The target is a DJ-1/PfpI family protein from Micromonospora.

Target sequence: MRATGRSDTVLFVVYDGVRLLDVTGPLEVFTVANEHGGTYRPVLASPDGRDVVSSAGVRLGADVALSEVTGPVGTLVVPGAPDWQATAADRPLLDQIRRLAAGRQQQRVREAGEAERDDRPGGQAERGQRFPQALGSGHAR

Starting binder, a nanobody (VHH), numbered sequentially along the chain: QVQLVESGGGLVQVGGSLRLSCVVSGSITSSSSIGWYRQAPGKRREMVADIFYRGRTFYAGSVKGRFTISRDNAKKTSYLQMNNVKPEDTGVYYCRLGFRKEYWGQGTQVTVSS

However plausible they seem, the structures and binding effects described here are computed predictions, not measurements.

## Mutant 1: position 53

The binder receives alanine in place of Tyr53, a CDR2 residue with no lasting contact with the target. The mutant ranks higher than the starting design and becomes the current lead.

Ala53 makes no steady contact either, but the binder repositions. Its Ser33 gains a hydrogen bond to target Arg41, and its Arg54 gains one to the backbone of target Ala62. Binder Phe58 leaves target Tyr40 and Arg41, while binder Arg96 approaches the like-charged Arg41. The benefit is probably indirect, with removal of the ring letting neighbouring residues settle differently.

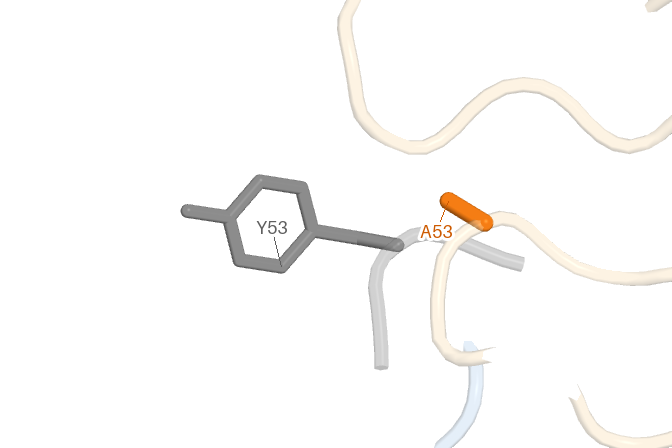
Alanine (orange) in place of binder Tyr53 (gray); target residues are blue in close-ups, but none is near enough to appear here. Throughout, dashed lines are the polar contacts of just the one model drawn; the text follows the consensus of the predictions, so the two can differ.

## Mutant 2: positions 56 and 96

This mutant has tyrosine in place of Arg56 and isoleucine in place of Arg96. Binder Arg56 forms a salt bridge with target Asp63 and a hydrogen bond to the backbone of target Pro42; binder Arg96 lies against target Arg41. The mutant scores far below the current lead.

No reliable binding arrangement emerges. Tyrosine cannot replace the salt bridge, a loss that may outweigh any relief of charge repulsion at position 96, although the two effects cannot be separated.

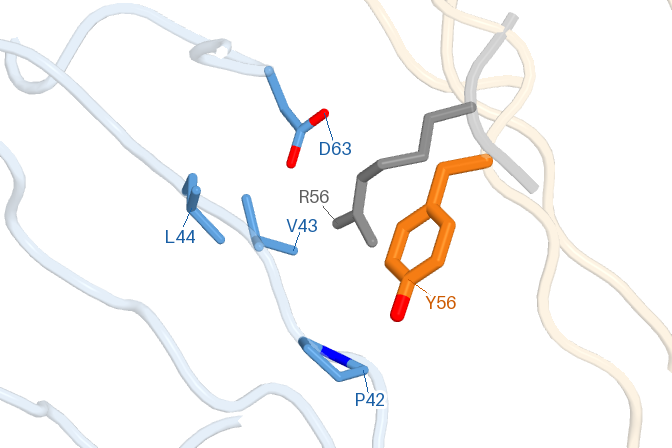
Tyrosine in place of binder Arg56, with target Pro42, Val43, Leu44 and Asp63.

## Mutant 3: positions 31 and 33

CDR1 takes lysine in place of Ser31 and arginine in place of Ser33. These serines hydrogen-bond to target Glu68 and Arg41, respectively. Predicted binding is greatly reduced, and both serines stay.

The binder cannot be placed with confidence. Long side chains may not fit where short ones reach their partners, and binder Arg33 would add positive charge near target Arg41.

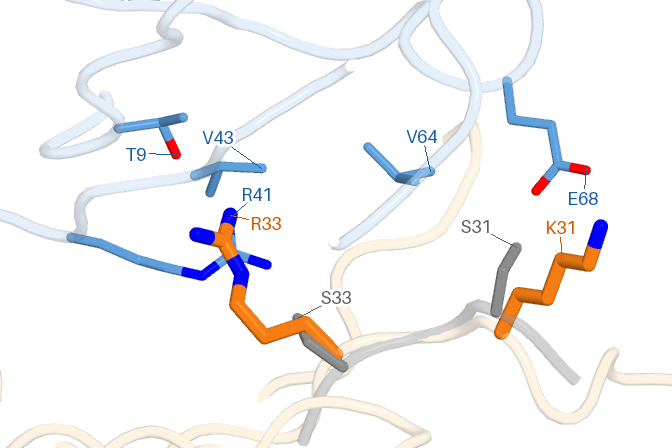
Lysine in place of binder Ser31 and arginine in place of Ser33, laid onto the earlier pose, with target Arg41, Val43 and Glu68.

## Mutant 4: positions 52 and 99

The substitutions are leucine in place of Phe52 and tyrosine in place of Phe99. Binder Phe52 rests on target Val43 and Asp63. Phe99, in CDR3, contacts target Arg41, Val43 and Val64, and forms backbone-to-backbone hydrogen bonds with target Thr70 and Gly71. The pair ranks lower and is set aside.

Leu52 keeps both of its partners, whereas Tyr99 loses the contact with target Arg41 and the bond to target Thr70. This suggests, without proving, that a hydroxyl is poorly suited to the valine-rich patch.

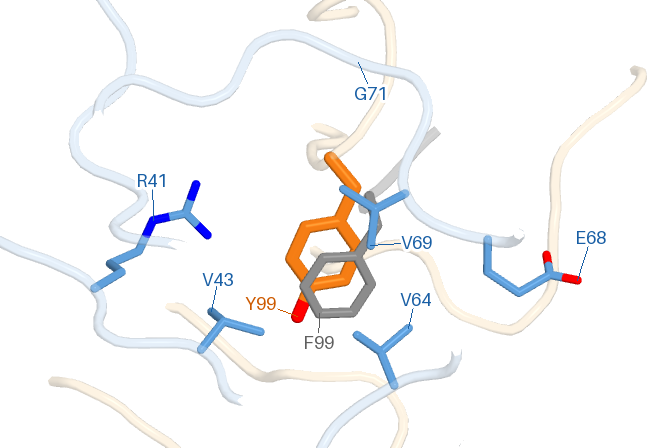
Tyrosine in place of binder Phe99, with target Arg41, Val43, Val64 and Gly71.

## Mutant 5: positions 31, 52, 58 and 99

Here the binder has threonine in place of Ser31, asparagine in place of Phe52, isoleucine in place of Phe58 and tyrosine in place of Phe99. Ser31 bonds to target Glu68, Phe52 and Phe99 share target Val43, and Phe58 touches target Thr31, Asn34 and Pro42. The combination is predicted to be strongly deleterious.

No dependable complex is modelled. Altering three phenylalanines, two toward greater polarity, probably disrupts too much nonpolar packing.

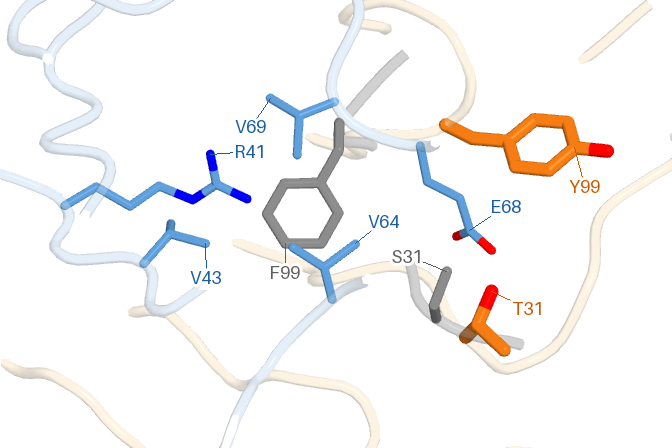
Tyrosine in place of binder Phe99 and threonine in place of Ser31, laid onto the earlier pose, with target Val43, Val64 and Glu68.

## Mutant 6: positions 29, 52, 100 and 102

This mutant combines serine in place of Thr29, leucine in place of Phe52, serine in place of Arg100 and aspartate in place of Glu102. Thr29 grazes target Glu68, and Arg100 lies against it. Phe52 contacts target Val43 and Asp63, and Glu102 contacts target Pro72. Predicted binding is improved, and all four substitutions enter the current lead.

Ser29 hydrogen-bonds to target Glu68, and the backbone of Ser100 bonds to target Thr70. Leu52 preserves the old packing, while Asp102 has no steady partner. Binder Phe58 regains target Arg41 as binder Ser33 lets go of it. The new hydrogen bonds may contribute, but no single substitution can take the credit.

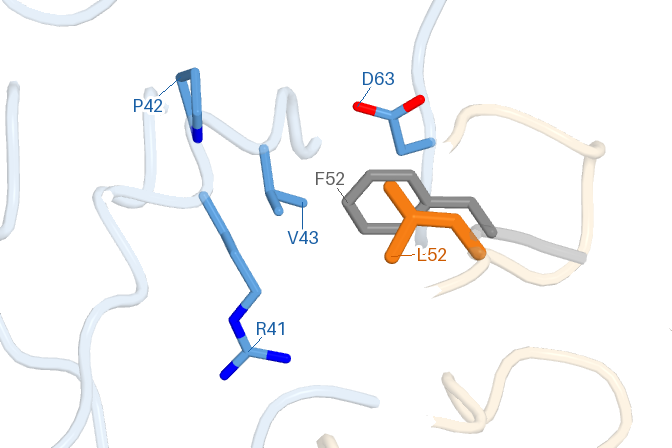
Leucine in place of binder Phe52, with target Arg41, Pro42, Val43 and Asp63.

## Mutant 7: positions 50 and 100

The binder takes glutamine in place of Asp50, which forms a salt bridge with target Arg41, and isoleucine in place of Ser100, whose backbone bonds to target Thr70. It ranks far lower than the current lead.

The prediction settles on no convincing pose. Neutral glutamine cannot offset the charge of target Arg41, which is a likely cost, though branched isoleucine may also disturb CDR3.

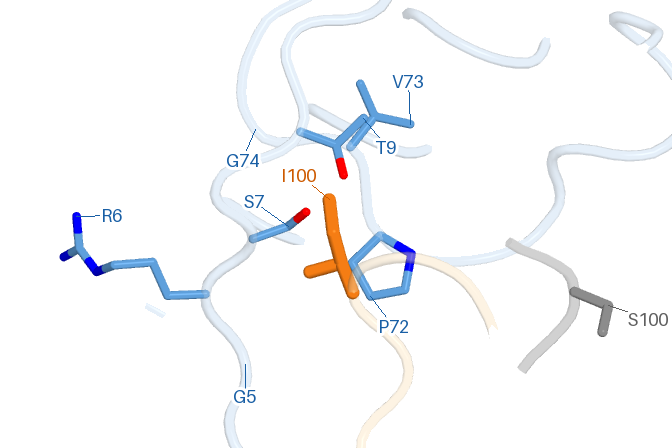
Isoleucine in place of binder Ser100, laid onto the earlier pose, with target Ser7, Thr9, Pro72 and Val73.

## Mutant 8: position 56

The only substitution is leucine in place of Arg56, the binder's link to target Asp63 and the backbone of target Pro42. It is predicted to be severely damaging, so arginine stays.

The binder has no well-defined placement, and here one substitution is responsible. Leucine offers neither a charge nor a side-chain hydrogen-bond donor, so arginine's polar contacts appear to anchor the interface.

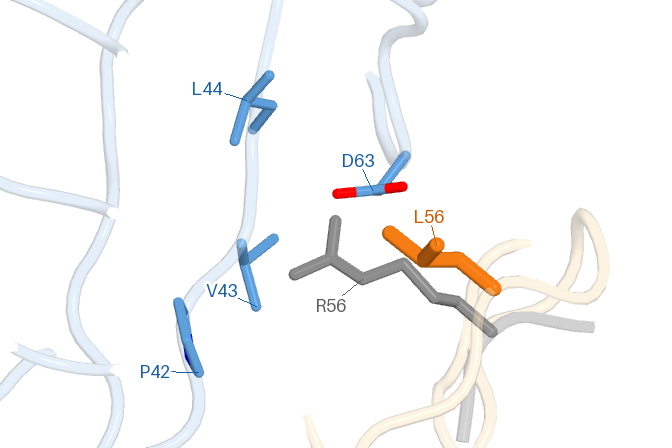
Leucine in place of binder Arg56, with target Pro42, Val43, Leu44 and Asp63.

## Mutant 9: position 99

CDR3 receives leucine in place of Phe99, which now sits on target Val43, Val64 and Val69 and pairs its backbone with target Thr70 and Gly71. The mutant scores above the current lead and replaces it.

Leu99 keeps both backbone bonds but packs only against target Val43. Binder Arg54 gains contact with target Asp63 and loses a salt bridge to target Asp51, and binder Ser29 loses its bond to target Glu68. These contacts do not readily explain the gain; a smaller aliphatic side chain may simply fit more comfortably.

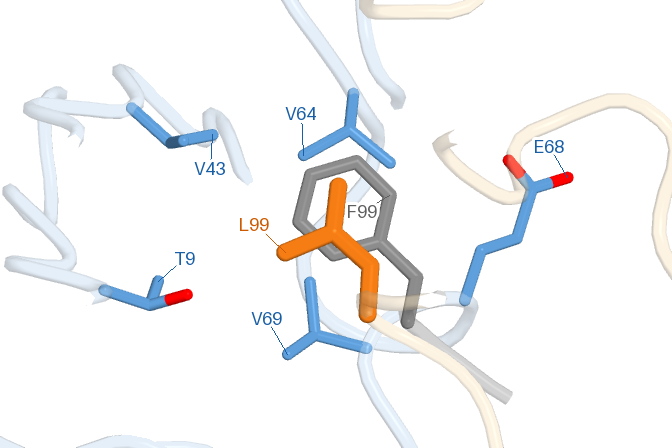
Leucine in place of binder Phe99, with target Val43, Val64 and Val69.

## Mutant 10: positions 29, 56, 58 and 102

The substitutions are tyrosine in place of Ser29, serine in place of Arg56, tryptophan in place of Phe58 and methionine in place of Asp102. Ser29 and Asp102 only brush target Glu68 and Pro72, respectively. Arg56 holds target Pro42 and Asp63, and Phe58 covers target Arg41 and Pro42. Predicted binding is sharply reduced, and none is kept.

There is no trustworthy structure to inspect. Losing Arg56 could be enough, as in mutant 8, so little can be concluded about the other substitutions.

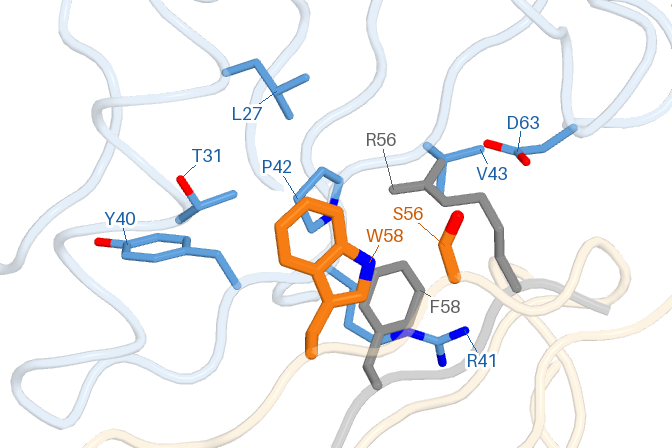
Tryptophan in place of binder Phe58 and serine in place of Arg56, with target Arg41, Pro42 and Asp63.

## Mutant 11: positions 34 and 101

This mutant carries methionine in place of Ile34, which has no persistent target contact, and glycine in place of Lys101, which skims target Thr70 and Gly71. The pair is predicted to be beneficial and joins the current lead.

Met34 likewise has no steady contact, but the backbone of Gly101 bonds to target Thr70. Binder Leu99 now also reaches target Val64 and Val69, and binder Ser100 bonds to the backbone of target Glu68. Glycine's conformational freedom may let CDR3 sit closer, although an indirect effect of Met34 is possible.

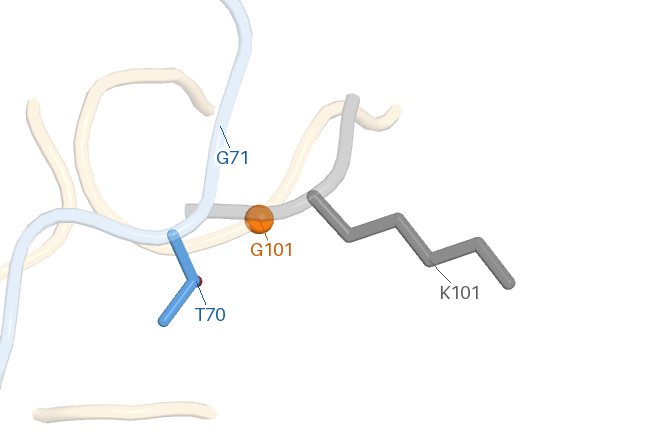
Glycine in place of binder Lys101, with target Thr70 and Gly71.

## Mutant 12: position 100

The binder has tyrosine in place of Ser100, whose hydroxyl bonds to the backbone of target Glu68. The mutant scores far below the current lead.

Tyr100 gives up that bond and leans on target Gly71 and Pro72. The pose moves, separating binder Leu99 from target Val43, binder Ser31 from target Glu68, and breaking the bond from framework Tyr37 to target Arg41. New bonds to that arginine from binder Ser33 and Gly98 do not compensate. The rigid ring probably cannot fit where serine sits.

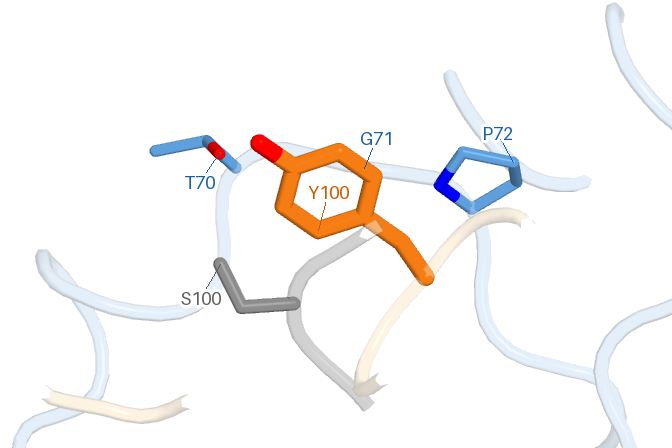
Tyrosine in place of binder Ser100, with the earlier binder laid onto the new pose beside target Thr70, Gly71 and Pro72.

## Mutant 13: position 58

Tyrosine in place of Phe58 adds a hydroxyl to the binder ring that covers target Arg41 and Pro42. Predicted binding is essentially unchanged, and the current lead keeps phenylalanine.

Tyr58 retains the packing and adds a hydrogen bond to the backbone of target Pro42, while binder Arg56 packs less closely against target Asp63. The extra bond may only repay the cost of removing water from the hydroxyl.

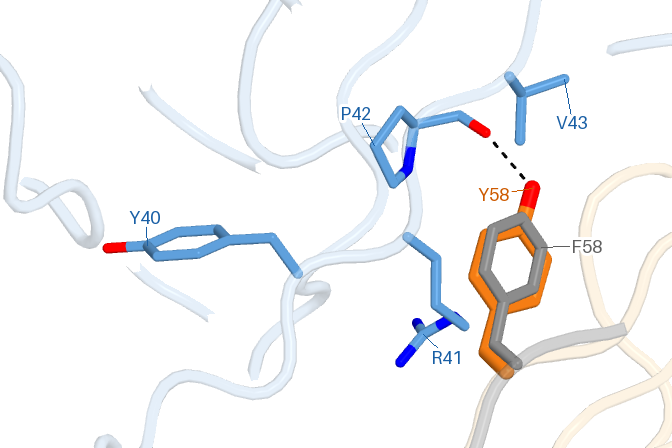
Tyrosine in place of binder Phe58, with target Tyr40, Arg41, Pro42 and Val43.

## Mutant 14: positions 54 and 102

The binder receives lysine in place of Arg54 and glutamate in place of Asp102. Arg54 bonds to the backbones of target Gly49 and Ala62 and touches target Asp63; Asp102 rests on target Pro72. Although both charges are conserved, the mutant ranks far lower.

Lys54 keeps the same partners, but Glu102 leaves target Pro72 and only grazes target Thr70. The binder shifts: its Leu99 trades a backbone bond with target Thr70 for bonds to target Thr9 and Arg41, and its Tyr37 loses the bond to Arg41. Displacement of CDR3 may be the cost, though neither substitution is isolated.

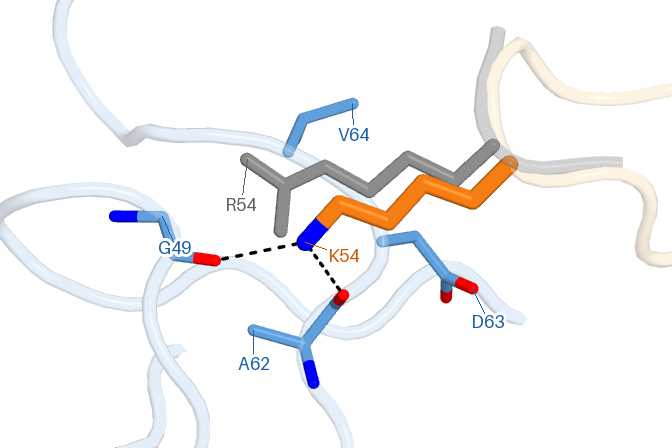
Lysine in place of binder Arg54, with target Gly49, Ala62, Asp63 and Val64.

## Mutant 15: positions 50, 58, 99 and 100

This mutant has glutamine in place of Asp50, serine in place of Phe58, isoleucine in place of Leu99 and aspartate in place of Ser100. Asp50 and Phe58 engage target Arg41, Leu99 covers target Val43, Val64 and Val69, and Ser100 bonds to the backbone of target Glu68. Together, the substitutions are predicted to be highly damaging.

No credible pose is found. Stripping both a countercharge and a ring from target Arg41 is a plausible cause, and binder Asp100 might also repel target Glu68.

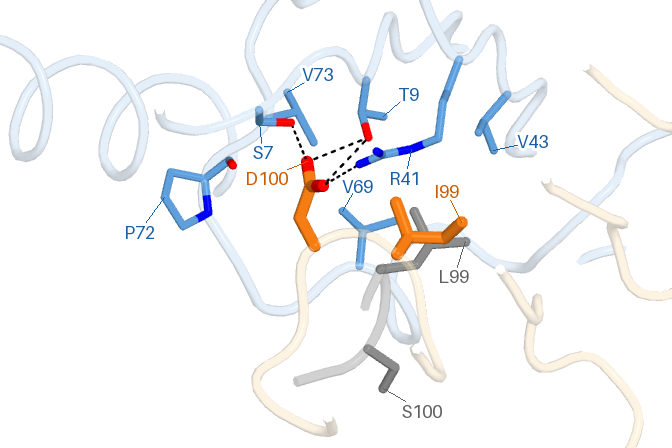
Isoleucine in place of binder Leu99 and aspartate in place of Ser100, with target Arg41, Val43, Val69 and Pro72.

## Mutant 16: position 58

CDR2 takes asparagine in place of Phe58, the ring lying over target Arg41 and Pro42. Predicted binding is reduced, so phenylalanine stays.

Asn58 scarcely reaches either residue. New hydrogen bonds from binder Ser33 to target Arg41 and from binder Tyr37 to target Asp8 do not make up the difference. Together with mutant 13, this suggests that the position benefits from a broad packing surface.

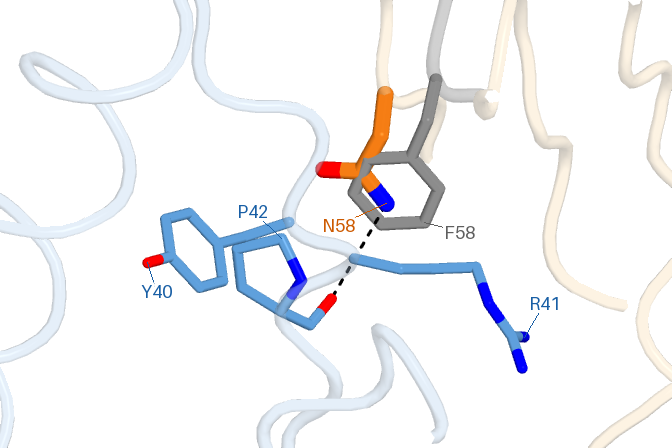
Asparagine in place of binder Phe58, with target Tyr40, Arg41 and Pro42.

## Mutant 17: position 50

The substitution is tyrosine in place of Asp50, the binder's salt-bridge partner for target Arg41. This mutant ranks far lower than the current lead.

Tyr50 still touches that arginine, but the salt bridge is gone and the pose changes. Packing is lost between binder Arg56, Phe58 and Leu99 and target Asp63, Arg41 and Val64, respectively. Both glutamine-containing mutants at this position also fare poorly, so the missing charge probably matters in addition to tyrosine's bulk.

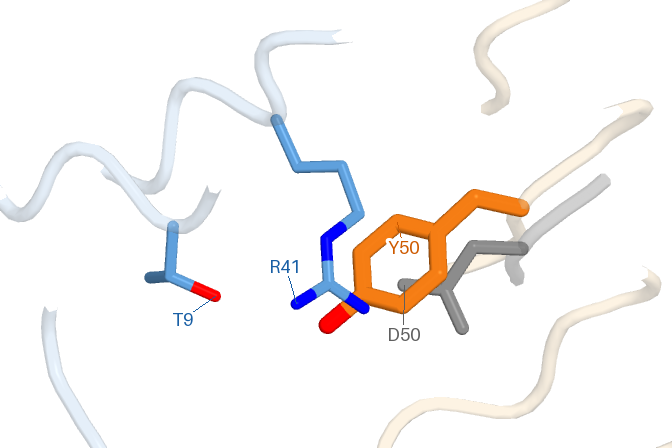
Tyrosine in place of binder Asp50, with target Thr9 and Arg41.

## What the predictions favor

The best design overall is mutant 11, which accumulates the substitutions of mutants 1, 6, 9 and 11. It ranks far higher than the starting design, and its interface is predicted with confidence.

Final sequence: QVQLVESGGGLVQVGGSLRLSCVVSGSISSSSSMGWYRQAPGKRREMVADILARGRTFYAGSVKGRFTISRDNAKKTSYLQMNNVKPEDTGVYYCRLGLSGDYWGQGTQVTVSS

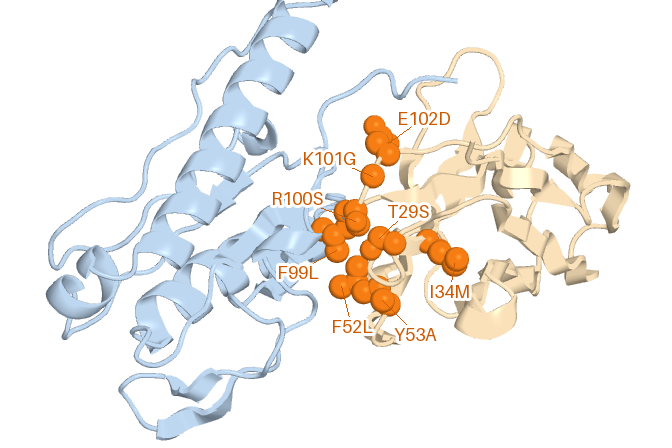
The final complex, with the target pale blue, the binder pale orange and side chains that differ from the start as orange spheres.

The predictions favor complementary charges in the binder's CDR2: aspartate at 50 for target Arg41, and arginine at 56 for target Asp63 and the backbone of target Pro42. Around them, they favor a phenylalanine or tyrosine ring at binder position 58 and a nonpolar residue at 52 over target Val43, with binder Arg54 bonding to the nearby target backbone.

In CDR3, they favor leucine at 99 against target Val43, Val64 and Val69, with its backbone paired to target Thr70 and Gly71. Small residues, serine at 100 and glycine at 101, appear to support this close approach, although each arrives alongside other substitutions.

The predictions disfavor removing the binder's charge at 50 or 56, a small polar residue at 58, tyrosine at 100, and long basic side chains at 31 and 33 together. They also prefer alanine to tyrosine at 53, where neither makes steady contact, and penalize the seemingly conservative pairing of Lys54 with Glu102, so a substitution is best judged by how the whole binder sits afterward.